Scientist: The target is a WbuC family cupin fold metalloprotein from a Pseudomonadota bacterium.

Target sequence: MREAPGALFNDQSCLVVDQTMVEEIKQRALSDPRGRFRLCLHHRPSDGVQQMIIACTPRSYSAPHRHPGRVLSYQMIEGRLSVVLFDDNGRVEQVFRLGGDGPFCLWLGASQWYMPLAETETAVFCEVLQGPNADDQAVEWAPWAPEEGGPEAAAYLRKLGCDVLGIGVEYEKQGLDCPDVTGKVVA

Starting minibinder: MKKEDKKELIAIYLALYNDKSEENYKKLKEFFRKLGYDEADYLSNGELFSIIAYMAEDILEEEKK

Co-folded model of the target and the binder:
């Protein structure tokens, strides 16, 4: 394995991923500064197929973005994940809730604004993305959303998390708490 | 991470915060390679900035304790 910050890259021609590897990826995500970690099954960002196993936590802010001209798919491995879709003005247009007893595979067309949001302590999923993914033009960051690591990121994530949970559970209102990106909802 | 590496990380982050030049991103990539991340070049500049921003925040929070 070759290491980058927050990522591993496969250096073998054939690789089998088992539960031991999934547990390692989860543990790395829990301690990672960004609250996420990926094992890239592809060898390098210039490859035509980008495939990775990602562990994500609720505190992880993967800022809303899109891949111009490229499609992607998510396949759930464990935990629960919301994938939030936005219109061009940054309004939540749709939420797909993946994992658990629900759907486990998602296809996103090219240029769709989206953000994954973990609903469980860890959510683990496979992402397949049309490559190459080698430069800053490969990803377009949403102009309405704060930059990752910026001063507004935590508040934005918290508000969005409340909106997503409210959409999914609004009709059951009693006993619901808005999750804090810092974990303050936890007793 | 060693104390000197934490100081260098903060300095690189502040330089990038003020000026996202290719020269400052080169310094960041060299810093990550020094830390043992041999494939730091595999990450985009945007991802590298995100990572160092969160690392710097963690360091600053630790020093307040």

Colleague: All structures and effects here are computed predictions, and none has been confirmed by experiment.

Scientist: What happens with Y42L and L43W in the binder's loop?

Colleague: Predicted binding is sharply reduced. Binder Tyr42 originally rests against target Phe9, Arg44 and Pro45, and Leu43 against target Ala4 and Pro5. The mutant has no reliable placement, so neither mutation can be singled out.

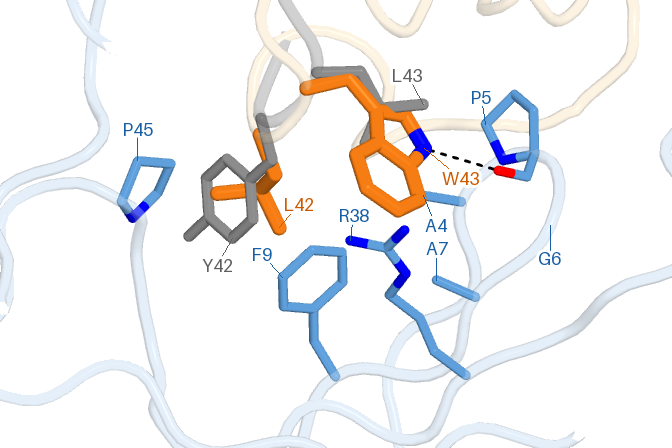
Y42L and L43W near target Ala4, Pro5, Phe9 and Pro45, with old side chains gray, new ones orange and target residues blue. The close-ups each come from a single predicted structure, whose polar contacts are dashed; the description keeps to bonds found in a majority of the models.

Scientist: What about S44G with D58Q?

Colleague: Predicted binding is improved, and this design becomes the template. Loop residue Ser44 only grazes target Asp136, and glycine makes no lasting contact. On the binder's third helix, Gln58 settles against target Pro33, which Asp58 hardly reaches. Longer reach or a more flexible loop could each contribute.

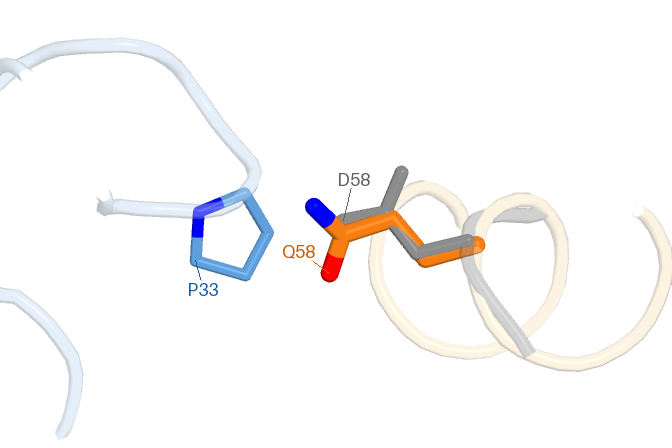
D58Q beside target Pro33.

Scientist: And L43E together with G46R?

Colleague: The pair is superior by the score and joins the template. Binder position 43 leaves target Ala4, Pro5 and Phe9 for Val139. Arg46, on the third helix, reaches target Trp141 and Glu147, where glycine had no stable contact. Arginine plausibly suits such aromatic and acidic neighbors. The binder also shifts, its Asp41 gaining a salt bridge to target Arg2, so credit is hard to assign.

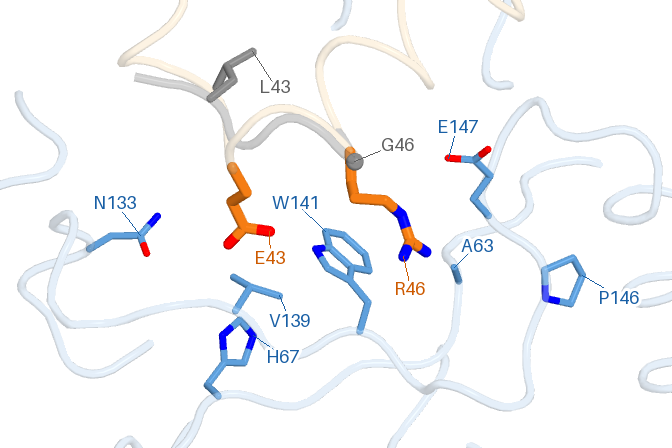
L43E and G46R near target Val139, Trp141 and Glu147, with the old binder laid onto the new pose.

Scientist: How does Y54N fare on that helix?

Colleague: It is predicted to impair binding. Binder Tyr54 spans target Pro33, Arg34, Glu148 and Gly149, and hydrogen-bonds to the Gly149 backbone. Asparagine keeps only Pro33 and Arg34, apparently too short to bridge the two target loops.

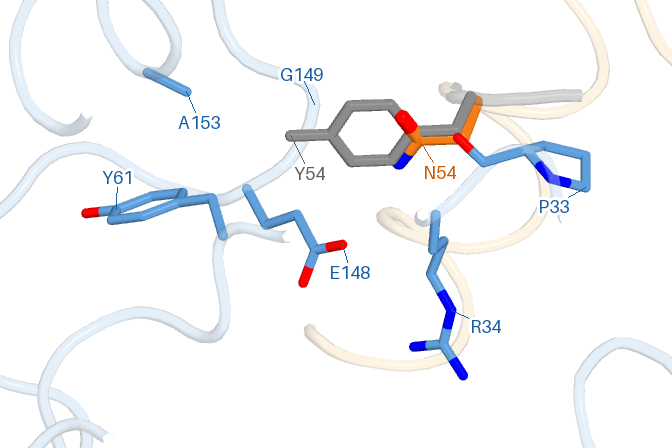
Y54N among target Pro33, Arg34, Glu148 and Gly149.

Scientist: What does N45Y do?

Colleague: That design is far inferior by the score. Binder Asn45 has no persistent contact in this template, whereas tyrosine lies against target Asp136 with a backbone hydrogen bond. However, binder Ser50 trades its hydrogen bond to target Glu148 for one to Arg34, and binder Phe49 leaves target Gly149. Accommodating the ring may disturb the rest of the helix.

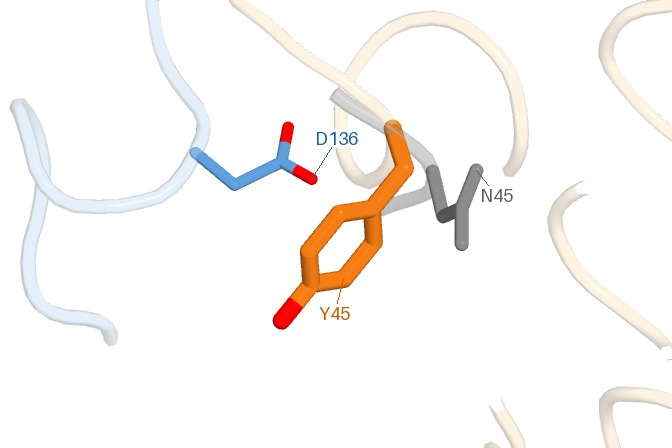
N45Y beside target Asp136.

Scientist: Suppose the binder's Glu47 is shortened, with E47D?

Colleague: Predicted binding is improved, making this the template. Glu47 forms salt bridges with target Arg34 and Arg38, and aspartate keeps only the one to Arg34. In the binder's loop, Asp38 gains a salt bridge to target Arg44, Ala40 meets that same arginine, and Glu43 now pairs with target Arg38. Some other contacts lapse, but the shorter acid may let the loop sit better.

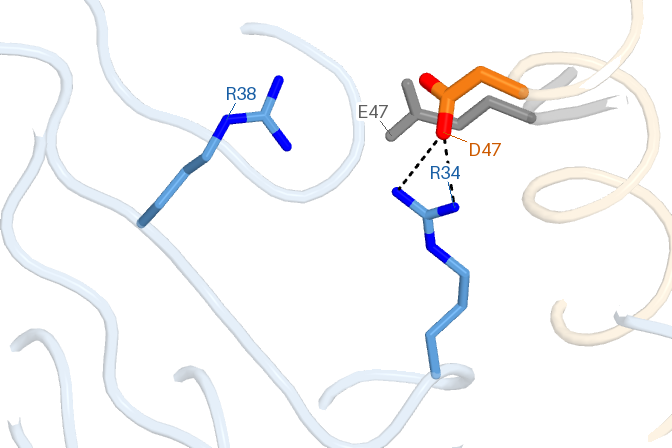
E47D with target Arg34 and Arg38.

Scientist: What comes of Y37F in the loop?

Colleague: Predicted binding is greatly reduced. Binder Tyr37 covers target Glu3, Ala4 and Pro5, while phenylalanine loses Glu3. The binder's Asp38 and Ala40 also let go of target Arg44. Only a hydroxyl is removed, so it probably helps position the loop, though no hydrogen bond from it is evident.

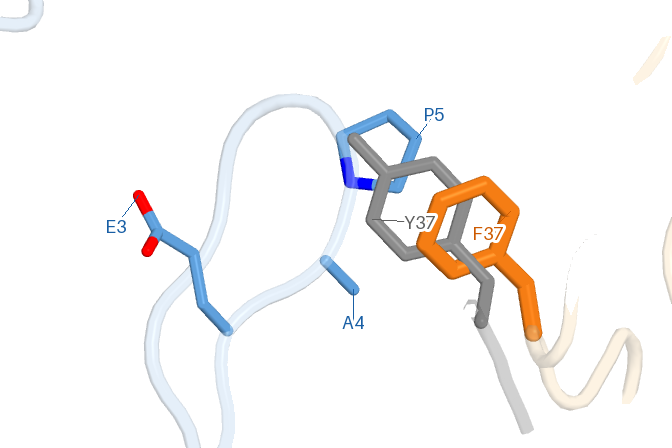
Y37F against target Glu3, Ala4 and Pro5.

Scientist: How about A53R and Q58S on the third helix?

Colleague: Together they are predicted to impair binding severely. Arg53 keeps alanine's contact with target Gly149 and adds a salt bridge to Glu147, but binder Lys20 and Phe49 lose that glutamate, so the new bridge may merely replace an old one. Ser58 also forfeits glutamine's contact with target Pro33 and its hydrogen bond to the Ser31 backbone. Either mutation could be responsible.

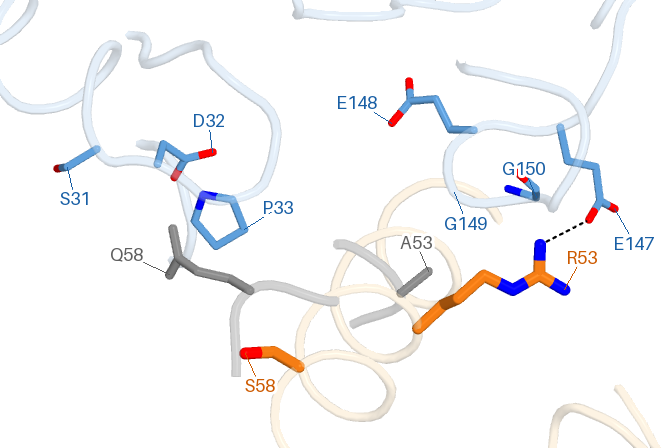
A53R and Q58S near target Ser31, Pro33, Glu147 and Gly149.

Scientist: And if I51R is combined with Y54M?

Colleague: The design is much inferior by the score. Like isoleucine, binder Arg51 touches target Pro5 and Arg34. It gains a salt bridge to target Asp32, but brings positive charge close to Arg34. Binder Met54 loses target Glu148 and Gly149, as asparagine does. Repulsion and the missing ring may both matter.

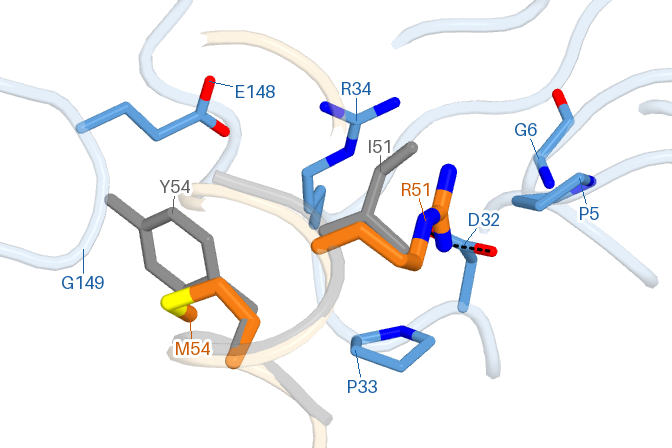
I51R and Y54M near target Pro5, Asp32, Arg34 and Gly149.

Scientist: What is the effect of A40L with E43D?

Colleague: Predicted binding is heavily reduced. Binder position 40 moves from target Arg44 to Pro45 and Asn133. Asp43 gives up glutamate's salt bridge to target Arg38, instead hydrogen-bonding to Asn133 and touching Val139. The binder shifts and its Asp38 loses target Arg44, so the new contacts seem a poor exchange for those charge pairs.

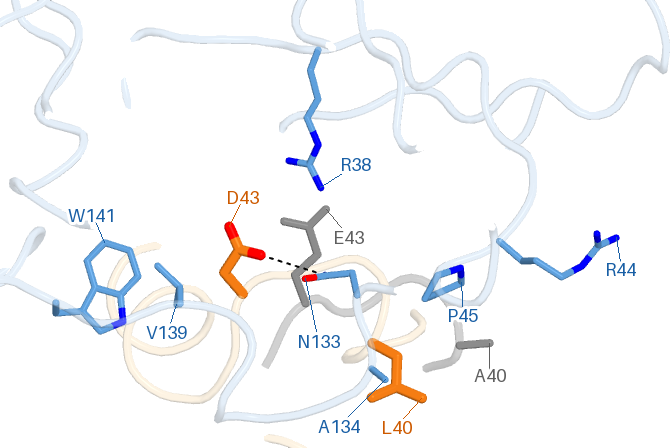
A40L and E43D near target Arg38, Arg44, Pro45 and Asn133.

Scientist: Where do R46V and M55L lead?

Colleague: They are predicted to impair binding greatly, and no dependable pose emerges. In the template, binder Arg46 lies against target Trp141 and Glu147 with a backbone hydrogen bond to Asp136, while Met55 touches target Pro33. Valine lacks arginine's reach and charge, but leucine's share is unknown.

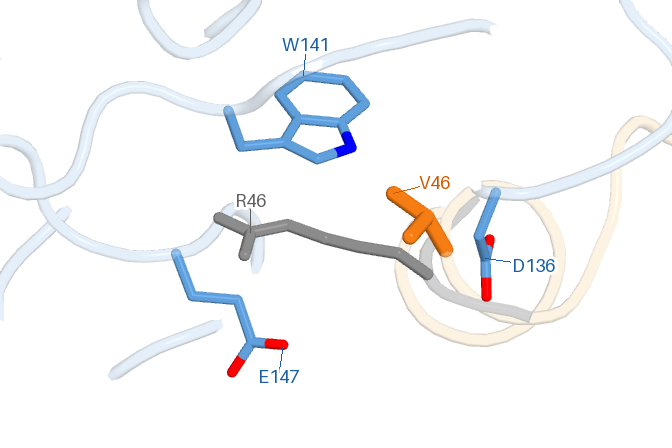
R46V near target Asp136, Trp141 and Glu147, with the variant laid onto the earlier design's pose.

Scientist: What about E43T alone?

Colleague: It is far inferior by the score. Binder Glu43 pairs with target Arg38 and touches Pro45, whereas threonine only brushes Asn133 and Val139. The binder shifts, and its Asp38 and Ala40 lose target Arg44. Taken with the Asp43 design, this suggests the position needs length as well as negative charge.

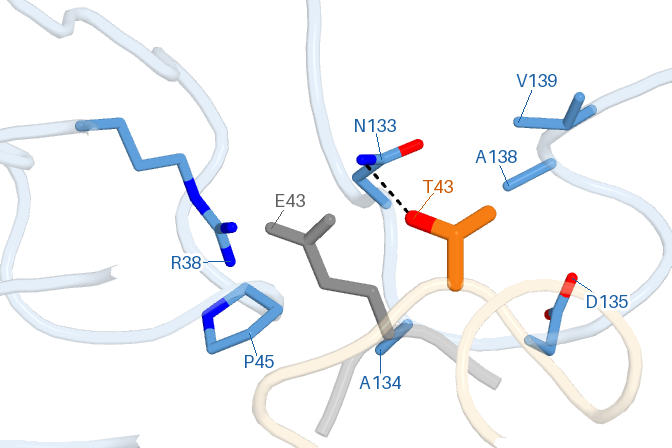
E43T near target Arg38, Pro45, Asn133 and Val139.

Scientist: How do S50G and I51P behave?

Colleague: Predicted binding is drastically reduced, with no trustworthy placement. The template's Ser50 hydrogen-bonds to target Arg34 and Glu148, and its Ile51 nestles against target Pro5 and Arg34. Glycine removes the hydroxyl, and both new residues tend to destabilize helices, so the binder's own shape may suffer.

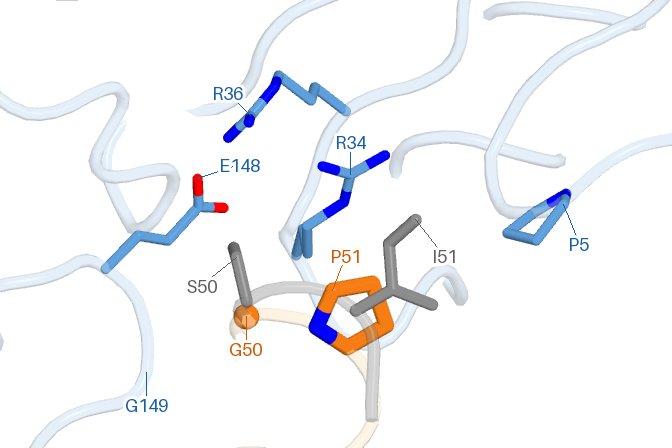
S50G and I51P near target Pro5, Arg34 and Glu148.

Scientist: And R46M with F49H?

Colleague: That pair is predicted to impair binding strongly, and its pose is uncertain. Binder Arg46 and Phe49 both lean on target Glu147 in the template. Methionine is long but uncharged, and histidine is smaller and more polar than phenylalanine. Arginine's charge may matter, though neither replacement for it appears alone.

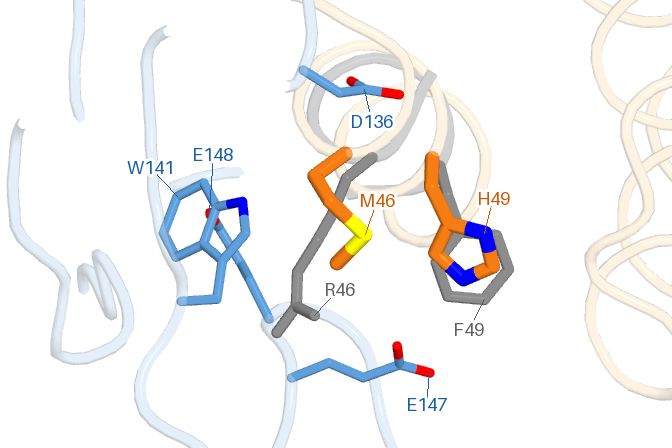
R46M and F49H near target Trp141 and Glu147.

Scientist: What does Y13R do in the binder's first helix?

Colleague: The design is inferior by the score. Tyr13 only skims target Gly149, and arginine holds no contact. Binder Tyr17 gains target Gly149 and Pro151, while the binder's loop loses target Glu3 and Arg44. The effect looks indirect, and local contacts do not explain it.

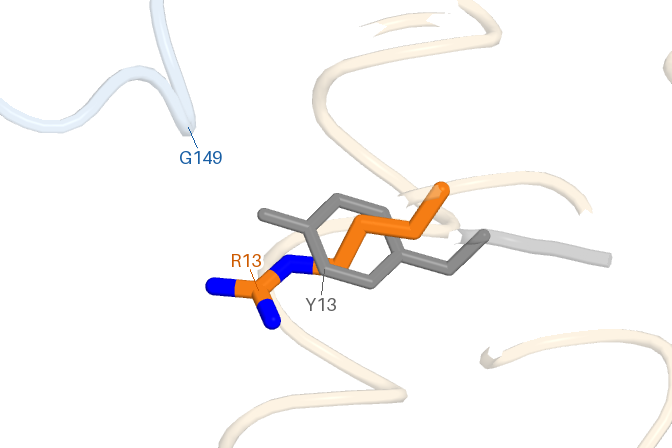
Y13R near target Gly149.

Scientist: How does Q58R compare with the template?

Colleague: Predicted binding is much reduced. Arginine preserves glutamine's hydrogen bond to the target Ser31 backbone but loses Pro33. Binder Ser50 and Tyr54 also lose their hydrogen bonds to target Glu148 and Gly149, respectively. Perhaps the larger, charged side chain unsettles the helix's fit.

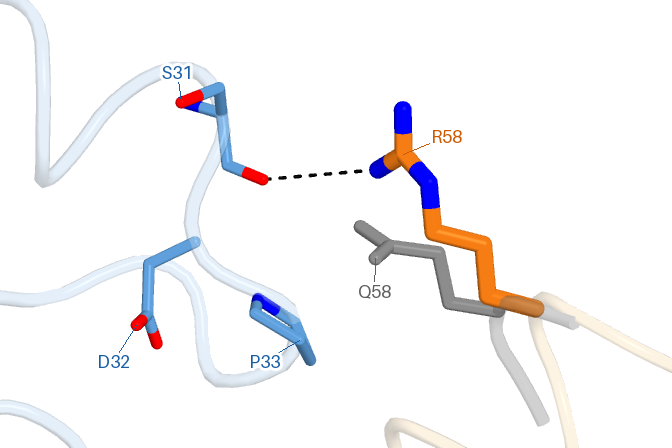
Q58R beside target Ser31, Asp32 and Pro33.

Scientist: What happens with Y13I and I51Y?

Colleague: They are predicted to impair binding severely, leaving no credible pose. Binder Tyr13 has just its glancing contact with target Gly149, while Ile51 fits against target Pro5 and Arg34. Tyrosine might crowd that spot, but the change at position 13 could also contribute.

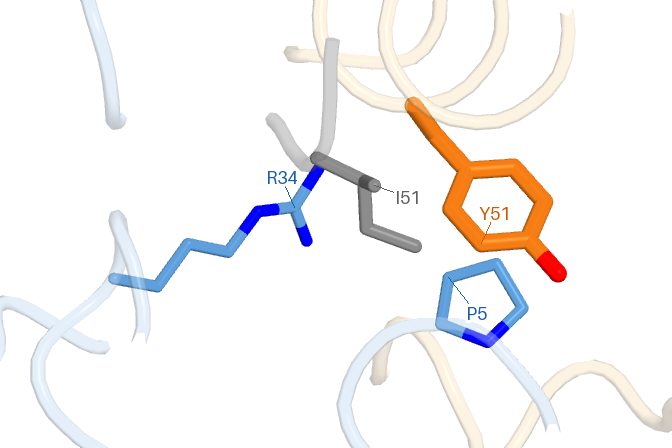
I51Y beside target Pro5 and Arg34.

Scientist: Which design comes out best overall?

Colleague: The template carrying L43E, S44G, G46R, E47D and D58Q. It is far superior to the start by the score, with a confidently predicted interface.

Its sequence is: MKKEDKKELIAIYLALYNDKSEENYKKLKEFFRKLGYDEADYEGNRDLFSIIAYMAEQILEEEKK

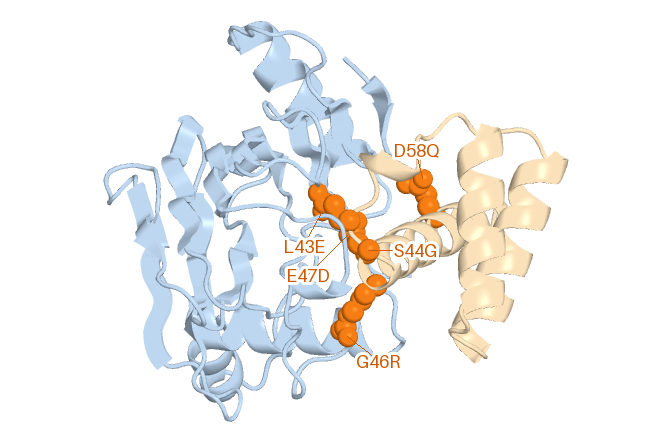
The whole final complex, with the target pale blue, the binder pale orange and side chains that differ from the start as orange spheres.

Scientist: So what does this target want from a binder?

Colleague: The predictions favor acids facing its arginines: binder Asp38 and Asp41 at target Arg44, Asp41 also at Arg2, a long Glu43 at Arg38, and a short Asp47 at Arg34. They favor tyrosine at binder position 37, over target Glu3 to Pro5, and at 54, bridging target Pro33 and Gly149, with a neutral Gln58 reaching target Ser31 and Pro33.

Binder Lys20, Arg46 and Phe49 meet target Glu147, Ser50 offers a hydroxyl to target Arg34 and Glu148, and Ile51 supplies a compact hydrophobe at target Pro5. Support for these comes only from contacts and paired mutations.

The predictions argue against a bulky ring at binder position 45, arginine at 13 or 58, shorter side chains at 43 or 54, removing Tyr37's hydroxyl, and probably helix breakers at 50 and 51. A new contact is a poor bargain when it displaces established ones.